Designing a minibinder for a YtkA-like domain

A phenylalanine lies on a strand of the target, its ring available to a partner and a pair of glycines following it in the chain. This is the landmark of our site on a YtkA-like domain-containing protein from a SAR86 cluster bacterium. The binder has 64 residues and meets the site with two helices.

Target sequence: MKTFFALSLLLAICSANAADVRMPDLSGVTDKGLKIEIYSELSPISINQIHSWHIRVLNGNEESLELELLQVFGGMPEHDHGLPTQPEVTTRLDNGDYLLEGVRFHMQGHWQLQVEVQYAGVDDTAIIDFDLQ

Starting binder: QDLRRRLARLRQKMKIRFAYYFYQGGKEEALRKLRARLRRMWDRFSPEERAEYLKVLREWAAAQ

Modelled complex:
């Protein structure tokens, strides 16, 4: 009977789908409501290793957004420190994510990332707080 | 109040940029970069945002 086959297939699909999901290493929402997801090539993120991020920027329909500009700044509110490098977006990947190269953290502690985007002539910002272990 | 929130957010954004540029090249470089940004963004800022930005720049320039 089709009911038994459908149940078996659902179980197999659920198992495969659960194994394929990756959570972003960092995430936030811009002032104007865009979702920012950061997938680090160095996962988990650790100090003193230069690496790259894949930055996904989604609108309210979960659609990848084409940007005129994406910049990242970082600082520590409890110290007078910023990022020791100048990470830059170098390309947009085939899946629509932006490749930010040259990321390095030099200190453990509380960081604030400022993600600035420009799209359709609009400036928008996300601030992402996180603790680096 | 919407204005209060926007100005607090503006100061927060300035602070993170300042820390970033300060760490890269010191106080004078950070102030220079923030002043240049105000010039580029002038038409996109409201009069209240312009005033707050200038106020914060003066405060940080005077700080030791």
């Amino acid at each position: 009977m089709k009911t038994f086959f459908a149940l078996s297939l659902l179980l197999a699909i659920c198992s495969a789908n659960a194994a394929d999901v990756r959570m972003p290493d960092l995430s936030g929402v811009t002032d104007k409501g865009l979702k920012i997801e950061i997938y680090s090539e160095l996962s988990p993120i650790s100090i003193n290793q230069i690496h790259s991020w894949h930055i996904r920027v989604l609108n309210g329909n979960e659609e990848s957004l084409e940007l005129e500009l994406l910049q990242v700044f970082g600082g520590m509110p409890e110290h007078d420190h910023g990022l020791p490098t100048q990470p830059e977006v170098t390309t947009r990947l085939d899946n629509g994510d932006y490749l930010l190269e040259g990321v390095r953290f030099h200190m453990q502690g509380h960081w604030q990332l400022q993600v600035e985007v420009q799209y359709a002539g609009v400036d928008d910002t996300a601030i992402i707080d996180f603790d680096l272990q | 109040q919407d204005l209060r929130r926007r100005l607090a957010r503006l100061r927060q954004k300035m602070k993170i940029r300042f820390a970033y540029y300060f760490y890269q090249g010191g106080k004078e470089e950070a102030l220079r970069k923030l002043r240049a940004r105000l010039r580029r963004m002038w038409d996109r800022f409201s009069p209240e945002e312009r005033a707050e930005y200038l106020k914060v720049l003066r405060e940080w320039a005077a700080a030791q």

Plausible as they may be, all structures and binding effects here are computed predictions, not measurements.

The binder's first helix runs from the target's D31 and I127, across that phenylalanine, F73, to the target's H81 to Q86 stretch. The second helix offers arginines to the target's E116 and D123. Each step edits the incumbent, meaning the best design so far, and is compared with it.

Step 1. The edit R4A shortens an arginine in the binder's first helix that has no lasting contact with the target. In this variant, predicted recognition of the target is about equal to the incumbent's. The alanine makes no contact either, so the interface probably has little to notice. The starting design remains the incumbent.

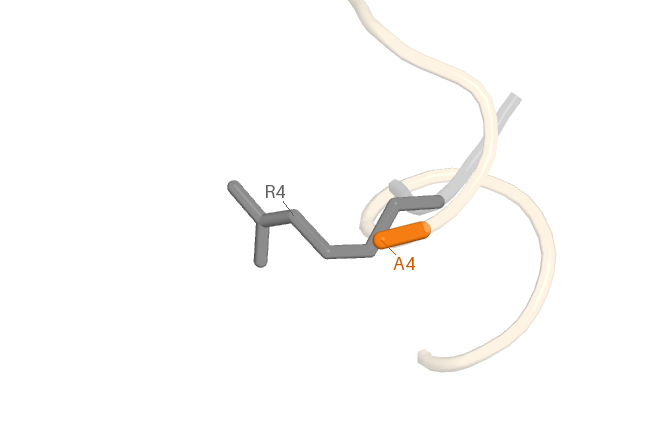
R4A, with the old side chain in gray and the new in orange; target residues, blue in these close-ups, are too distant to appear here. Here and below, any dashes link polar atoms that lie close in one sampled model; only those that persist from model to model count as bonds in the text.

Step 2. Y20W enlarges a first-helix tyrosine that rests against the target's F73, L83 and Q86. Checked in silico, it looks like a downgrade. The tryptophan keeps F73 and Q86 and hydrogen bonds to the target's T85 backbone, while binder F22 reaches target D80. However, the L83 contact goes, as do the bonds from binder Q24 to the target backbone. The larger ring may unseat its neighbor, and we keep the tyrosine.

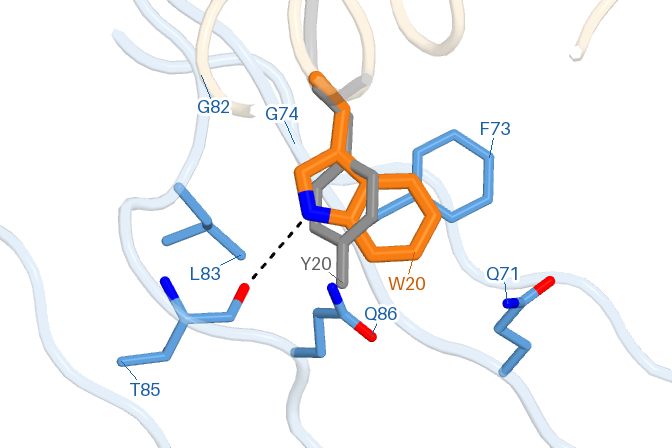
Y20W beside target F73, L83, T85 and Q86.

Step 3. Y20V puts a small, branched side chain in place of the same ring on target F73, L83 and Q86. With this edit, predicted affinity falls steeply. No reliable bound arrangement emerges, so there are no new contacts to read. Valine is probably too short to span the gap from strand to loop, and it also favors helices less. The edit is dropped.

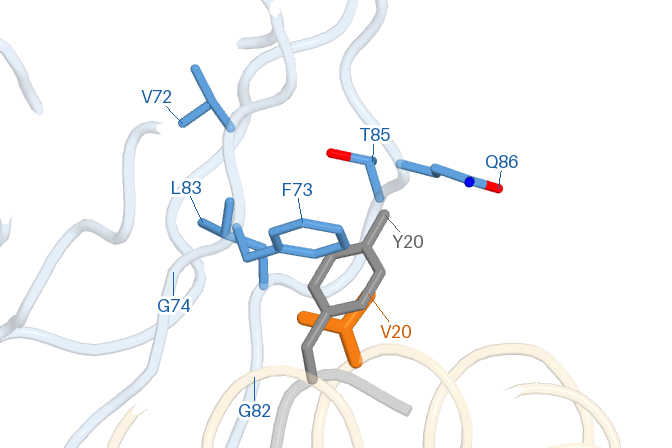
Y20V with target F73, G74, L83 and Q86.

Step 4. Y23H changes a tyrosine near the end of the first helix that lies along target H81, G82, L83 and P84 and both touches and hydrogen bonds to target H106. The edit is predicted to weaken binding. Histidine still meets G82, P84 and H106, but loses the hydrogen bond and the contacts with H81 and L83. A smaller, more polar ring seems to cover this loop less well, so the tyrosine stays.

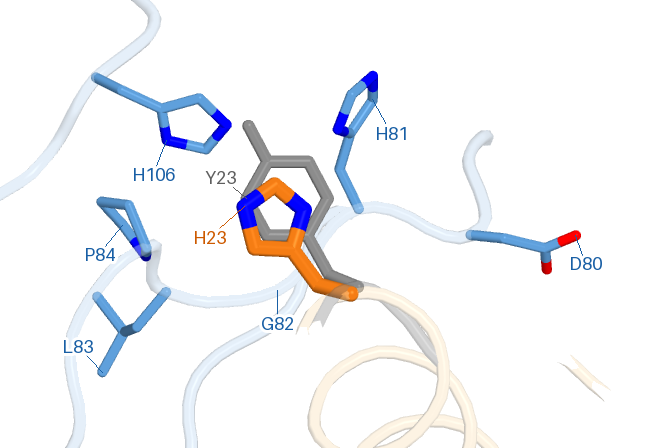
Y23H among target H81, G82, L83, P84 and H106.

Step 5. Q24L replaces the glutamine just past the first helix, which hydrogen bonds to the target's L83 and T85 backbone and to Q86, against which it also rests. Modelled recognition is far poorer than in the incumbent. Leucine retains only the packing against Q86. Its side chain cannot form hydrogen bonds, which this pose probably needs at the target's loop. It is not carried forward.

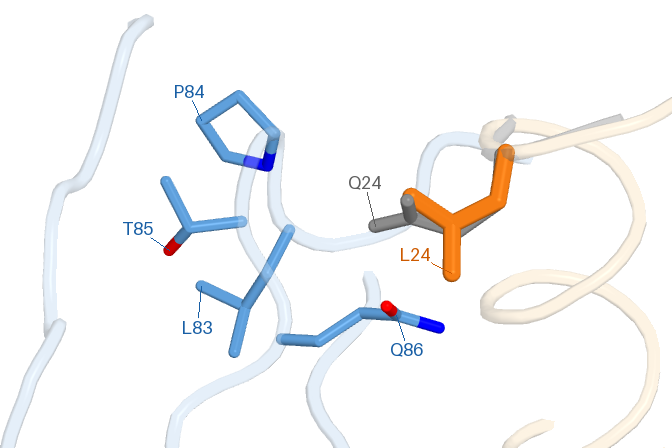
Q24L next to target L83, P84, T85 and Q86.

Step 6. R9N, Y20Q, Y21A and R37Y come together. Binder R9 pairs with target D31 and touches I127, Y20 rests on target F73, L83 and Q86, Y21 grazes F73, and R37 pairs with target E116. The computed comparison marks the set as a downgrade. N9 and A21 make no lasting contact, and Y37 merely leans on E116. Q20 keeps F73 and L83 and hydrogen bonds to the target's Q86 and the backbone of G74 and T85, but binder Y23 and Q24 each lose hydrogen bonding. The new bonds may not repay the lost ring and salt bridges, though no single edit can be blamed. The incumbent stands.

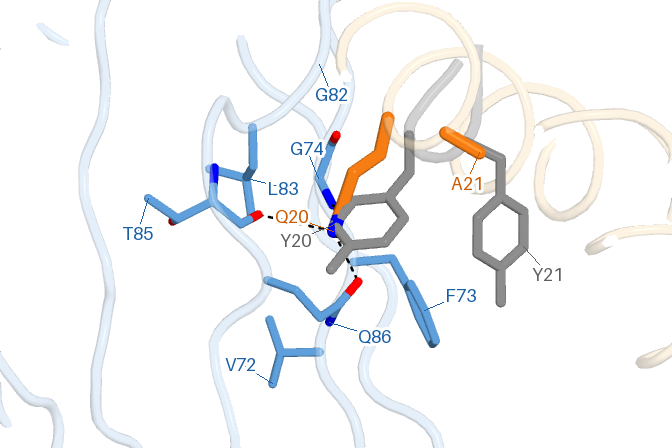
Y20Q and Y21A near target F73, G74, L83, T85 and Q86.

Step 7. R5E reverses the charge of a first-helix residue with no persistent target contact. Predicted affinity stays about where it was. The glutamate also stays clear of the target, suggesting that charge matters little this far from the interface. The edit is not kept.

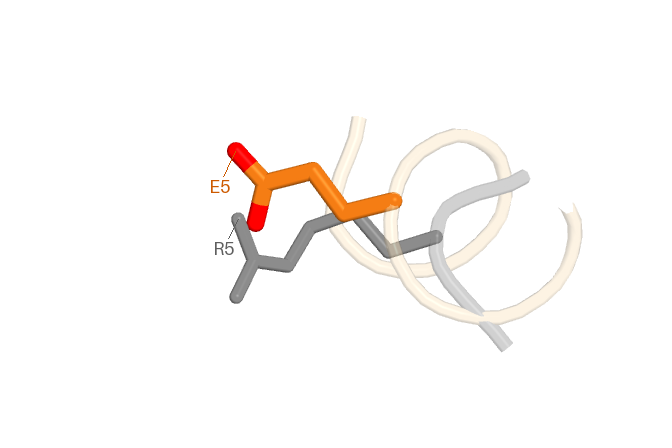
R5E, with no target residue near enough to be drawn.

Step 8. Y20R exchanges the ring on target F73, L83 and Q86 for a long, positively charged side chain. This is predicted to weaken binding greatly, and the variant finds no dependable placement. Arginine has reach, but its charge would sit in a patch with no acidic partner among the tyrosine's contacts. Taken with tryptophan and valine, it suggests that both shape and chemistry matter here. We retain Y20.

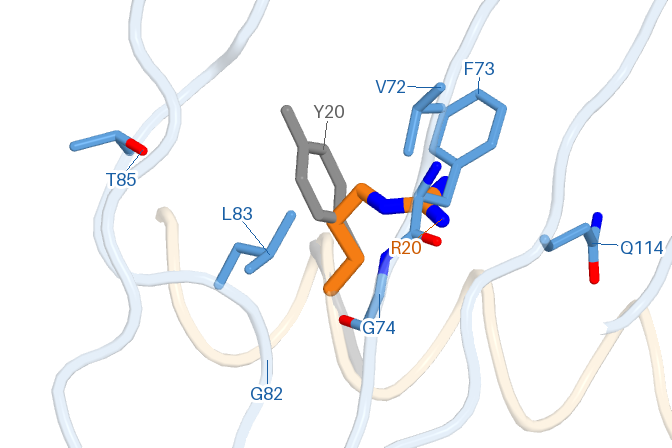
Y20R, laid onto the earlier pose, near target F73, G74, L83 and T85.

Step 9. The edits are R9M, Q12N, Y21K and R44A. Binder R9 pairs with target D31, R9 and Q12 both touch target I127, Y21 brushes target F73, and R44 in the second helix pairs with target D123. Predicted recognition is much poorer, with no trustworthy complex to inspect. Removing salt bridges from both helices at once is a plausible cause, but the edits cannot be separated. None is adopted.

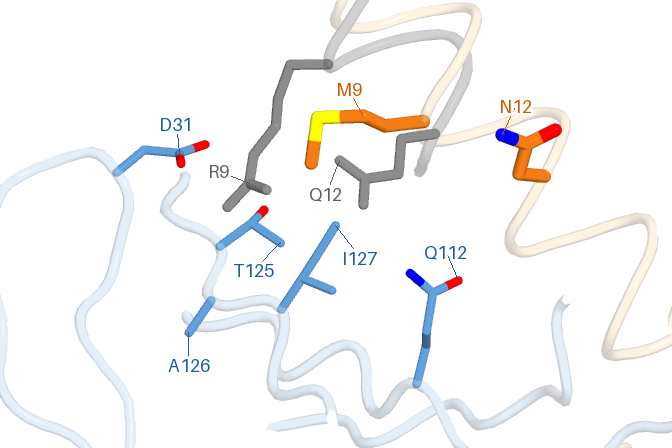
R9M and Q12N, laid onto the earlier pose, near target D31, T125 and I127.

Step 10. Y23N puts a short amide where the tyrosine covers target H81 to P84 and bonds to H106. In silico, this looks like a downgrade. Asparagine reaches only target G82, touching it and bonding to its backbone. Binder A19 moves against target H81 and forms a backbone bond with G82, while binder Q24 loses its hydrogen bonds to the loop. As with histidine, a smaller polar residue seems to support this end of the helix poorly. The incumbent is unchanged.

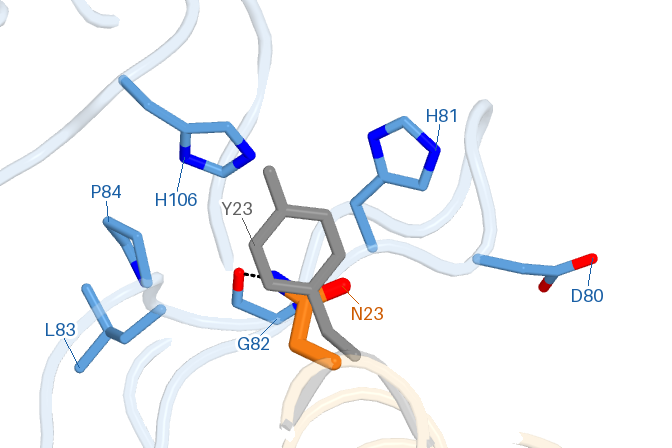
Y23N beside target H81, G82, P84 and H106.

Step 11. R9H alters the arginine that forms a salt bridge with target D31 and lies against I127. With R9H, expected affinity holds roughly level. Histidine gives up I127 but touches D31 and hydrogen bonds to it. A hydrogen bond can apparently stand in for the salt bridge at this edge of the site. With nothing gained, R9 stays.

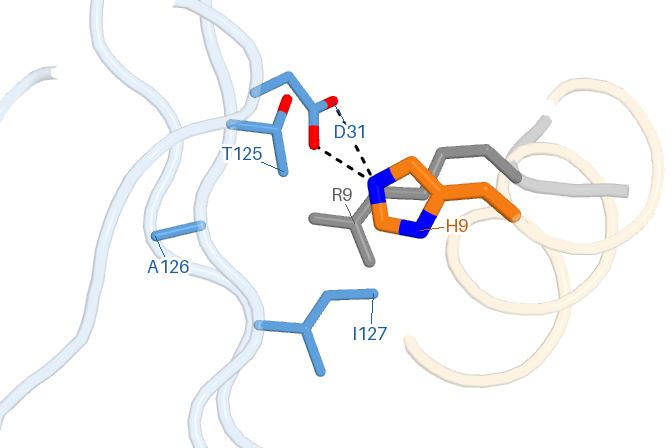
R9H with target D31, T125 and I127.

Step 12. Y21L, Y23F, R37N and R44I are made at once. Binder Y21 skims target F73, Y23 covers the target's H81 to P84 and bonds to H106, and R37 and R44 pair with target E116 and D123. Together the edits weaken predicted binding. F23 preserves the tyrosine's packing but lacks the hydroxyl for the H106 bond. L21 and N37 have no lasting contact, I44 hardly reaches D123, and binder Y20 leaves target Q86. Lost polar interactions could explain the result, without telling us which matters most. The set is discarded.

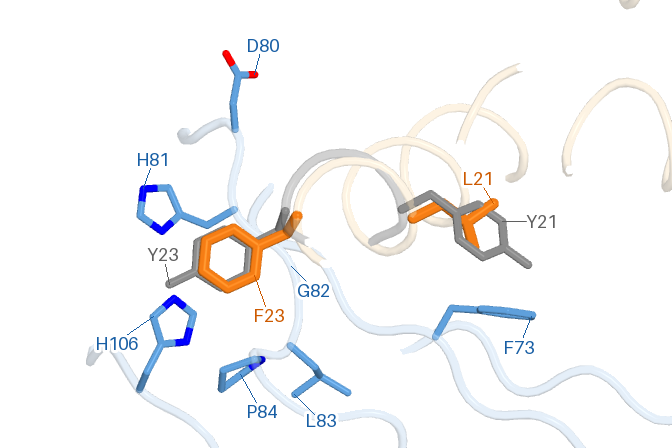
Y23F and Y21L near target F73, H81, G82, L83, P84 and H106.

Step 13. K13R changes a first-helix lysine that pairs with target D31 and lies across Q114 and T125. In this variant, predicted recognition is far poorer than in the incumbent, and no convincing bound structure appears. Since the charge is conserved, the broad guanidinium group may be hard to fit against the target's strands, though there are no contacts to confirm this. The edit is set aside.

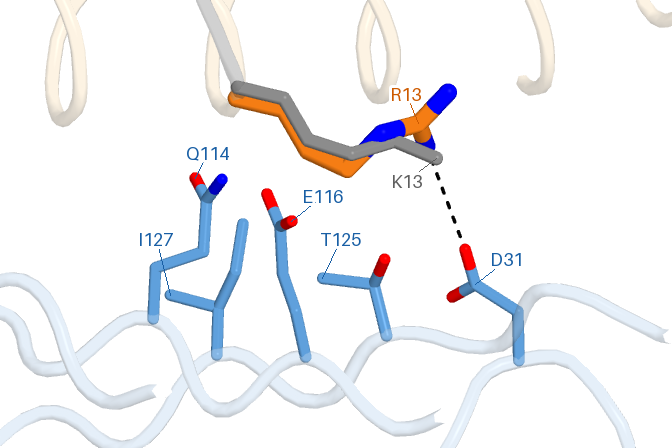
K13R, with target D31, Q114, E116, T125 and I127.

Step 14. K13I puts a branched hydrocarbon in place of that lysine on target D31, Q114 and T125. Checked computationally, it looks like an upgrade. The salt bridge goes, but isoleucine still packs against Q114 and T125, and its backbone hydrogen bonds to Q114. Binder R17 also gains a bond to Q114, while binder I16 loses target F73. A compact nonpolar residue probably lets the helix settle better on the strands, which would also fit the arginine result. K13I becomes the incumbent.

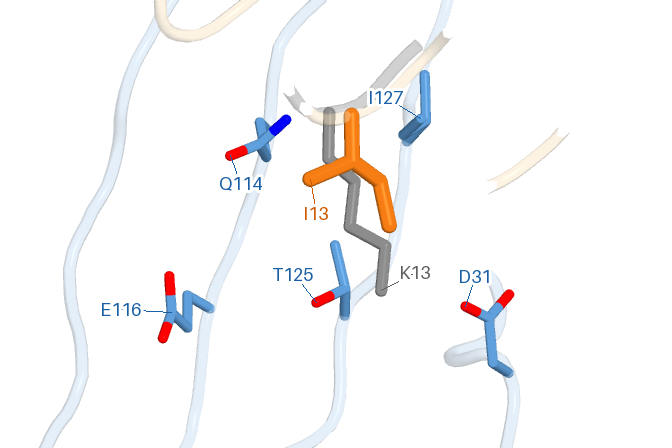
K13I among target D31, Q114, T125 and I127.

Step 15. K15R, I16Y, A19N and Y23L all fall in the first helix. Binder K15 has no lasting contact, I16 sits on target G74, Q112 and I127, A19 grazes target H81 and G82, and Y23 covers target H81 to P84 and bonds to H106. With these edits, predicted affinity rises, and the binder shifts on the target. R15 forms a salt bridge with target D80. Y16 lies over target G74, G75, Q112 and Q114 and hydrogen bonds to Q112; glycines, lacking side chains, leave room for a flat ring. N19 touches target G82, and L23 meets target P84, T85 and Q86.

Elsewhere, binder Y20 gains hydrogen bonds with target Q86 and the P87 backbone, and Y21 with target Q71. Binder R9 and Q12 release target I127, and I13 releases T125. The shift may explain why position 23 can now do without its ring, but no edit earns the credit alone. All four are carried forward.

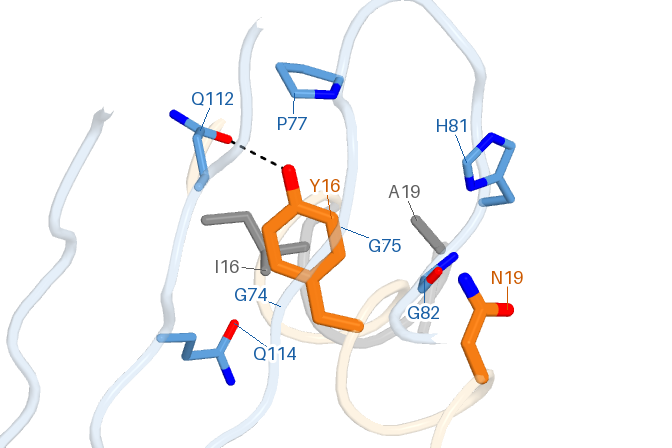
I16Y and A19N near target G74, G75, G82, Q112 and Q114.

Step 16. Q24Y replaces the loop glutamine, which in the shifted pose only brushes target Q86. The edit is predicted to strengthen binding. The tyrosine lies against Q86, while binder L23 gives up that contact. In step 5, leucine displaced a glutamine that was bonded to the target's loop. Here those bonds are already gone, so a broad ring probably adds contact at little cost. This variant becomes the incumbent.

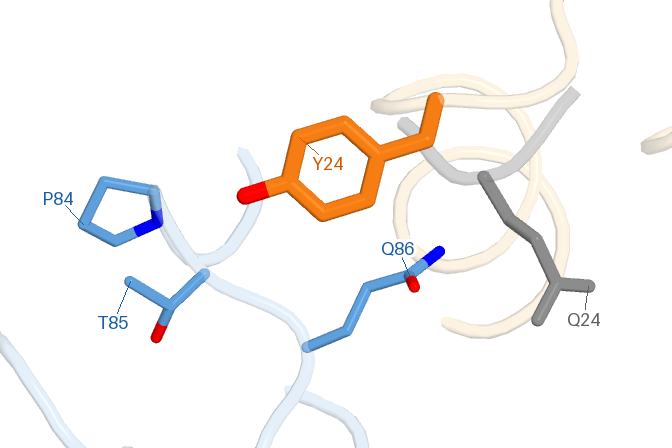
Q24Y beside target P84, T85 and Q86.

Step 17. R15L substitutes a nonpolar residue for the arginine paired with target D80. Modelled recognition is far poorer than in the incumbent. Leucine scarcely reaches D80. Binder Y16 loses its contact with target F73 and its bond to Q112, and I13 loses its backbone bond to target Q114. New contacts from binder R9, R17 and N19 to target I127, E116 and L83, respectively, do not compensate. The salt bridge likely helps hold the whole helix in position, and R15 is kept.

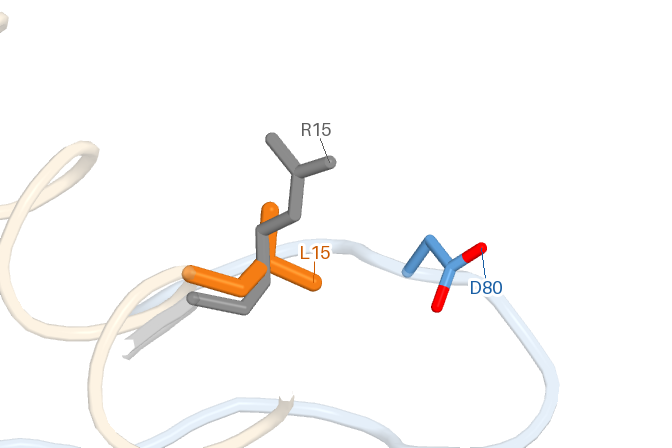
R15L facing target D80.

The best design overall is that of step 16, carrying K13I, K15R, I16Y, A19N, Y23L and Q24Y. It is predicted to bind far better than the starting design, and its interface is modelled with confidence.

Final binder: QDLRRRLARLRQIMRYRFNYYFLYGGKEEALRKLRARLRRMWDRFSPEERAEYLKVLREWAAAQ

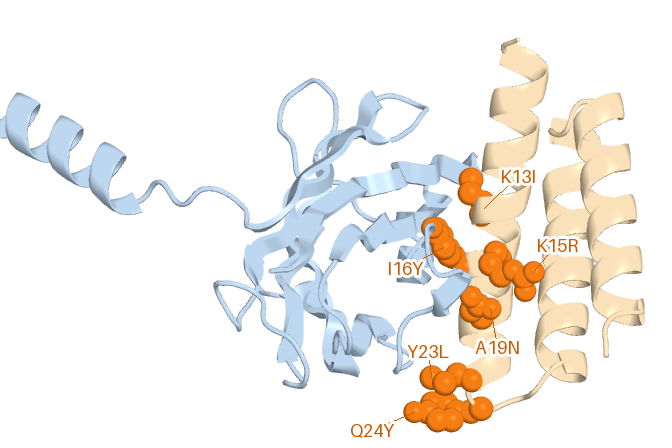
The final complex, with the target in pale blue, the binder in pale orange and the changed side chains as orange spheres.

What does this target want? At the center, the predictions favor binder tyrosines around target F73: Y16 over the glycines and bonded to Q112, Y20 between F73 and Q86, and Y21 reaching Q71. They favor a compact nonpolar residue at binder position 13, against target Q114, and an arginine at 15, paired with target D80. In the final pose, binder N19, L23 and Y24 line the target's G82, T85 and Q86, with only the tyrosine's benefit shown separately. Binder R37, R40 and R44 gather around target D123, with R37 also reaching E116, though none was edited alone. In the starting pose, binder position 9 accepts arginine or histidine opposite target D31, and positions 4 and 5 tolerate the changes tried.

The predictions argue against arginine at binder position 13, leucine at 15, and tryptophan, valine or arginine at 20. In the starting pose they also disfavor small polar residues at 23 and leucine in place of the hydrogen-bonding Q24. What suits those two positions appears to depend on how the helix sits, so they deserve another look whenever the pose moves.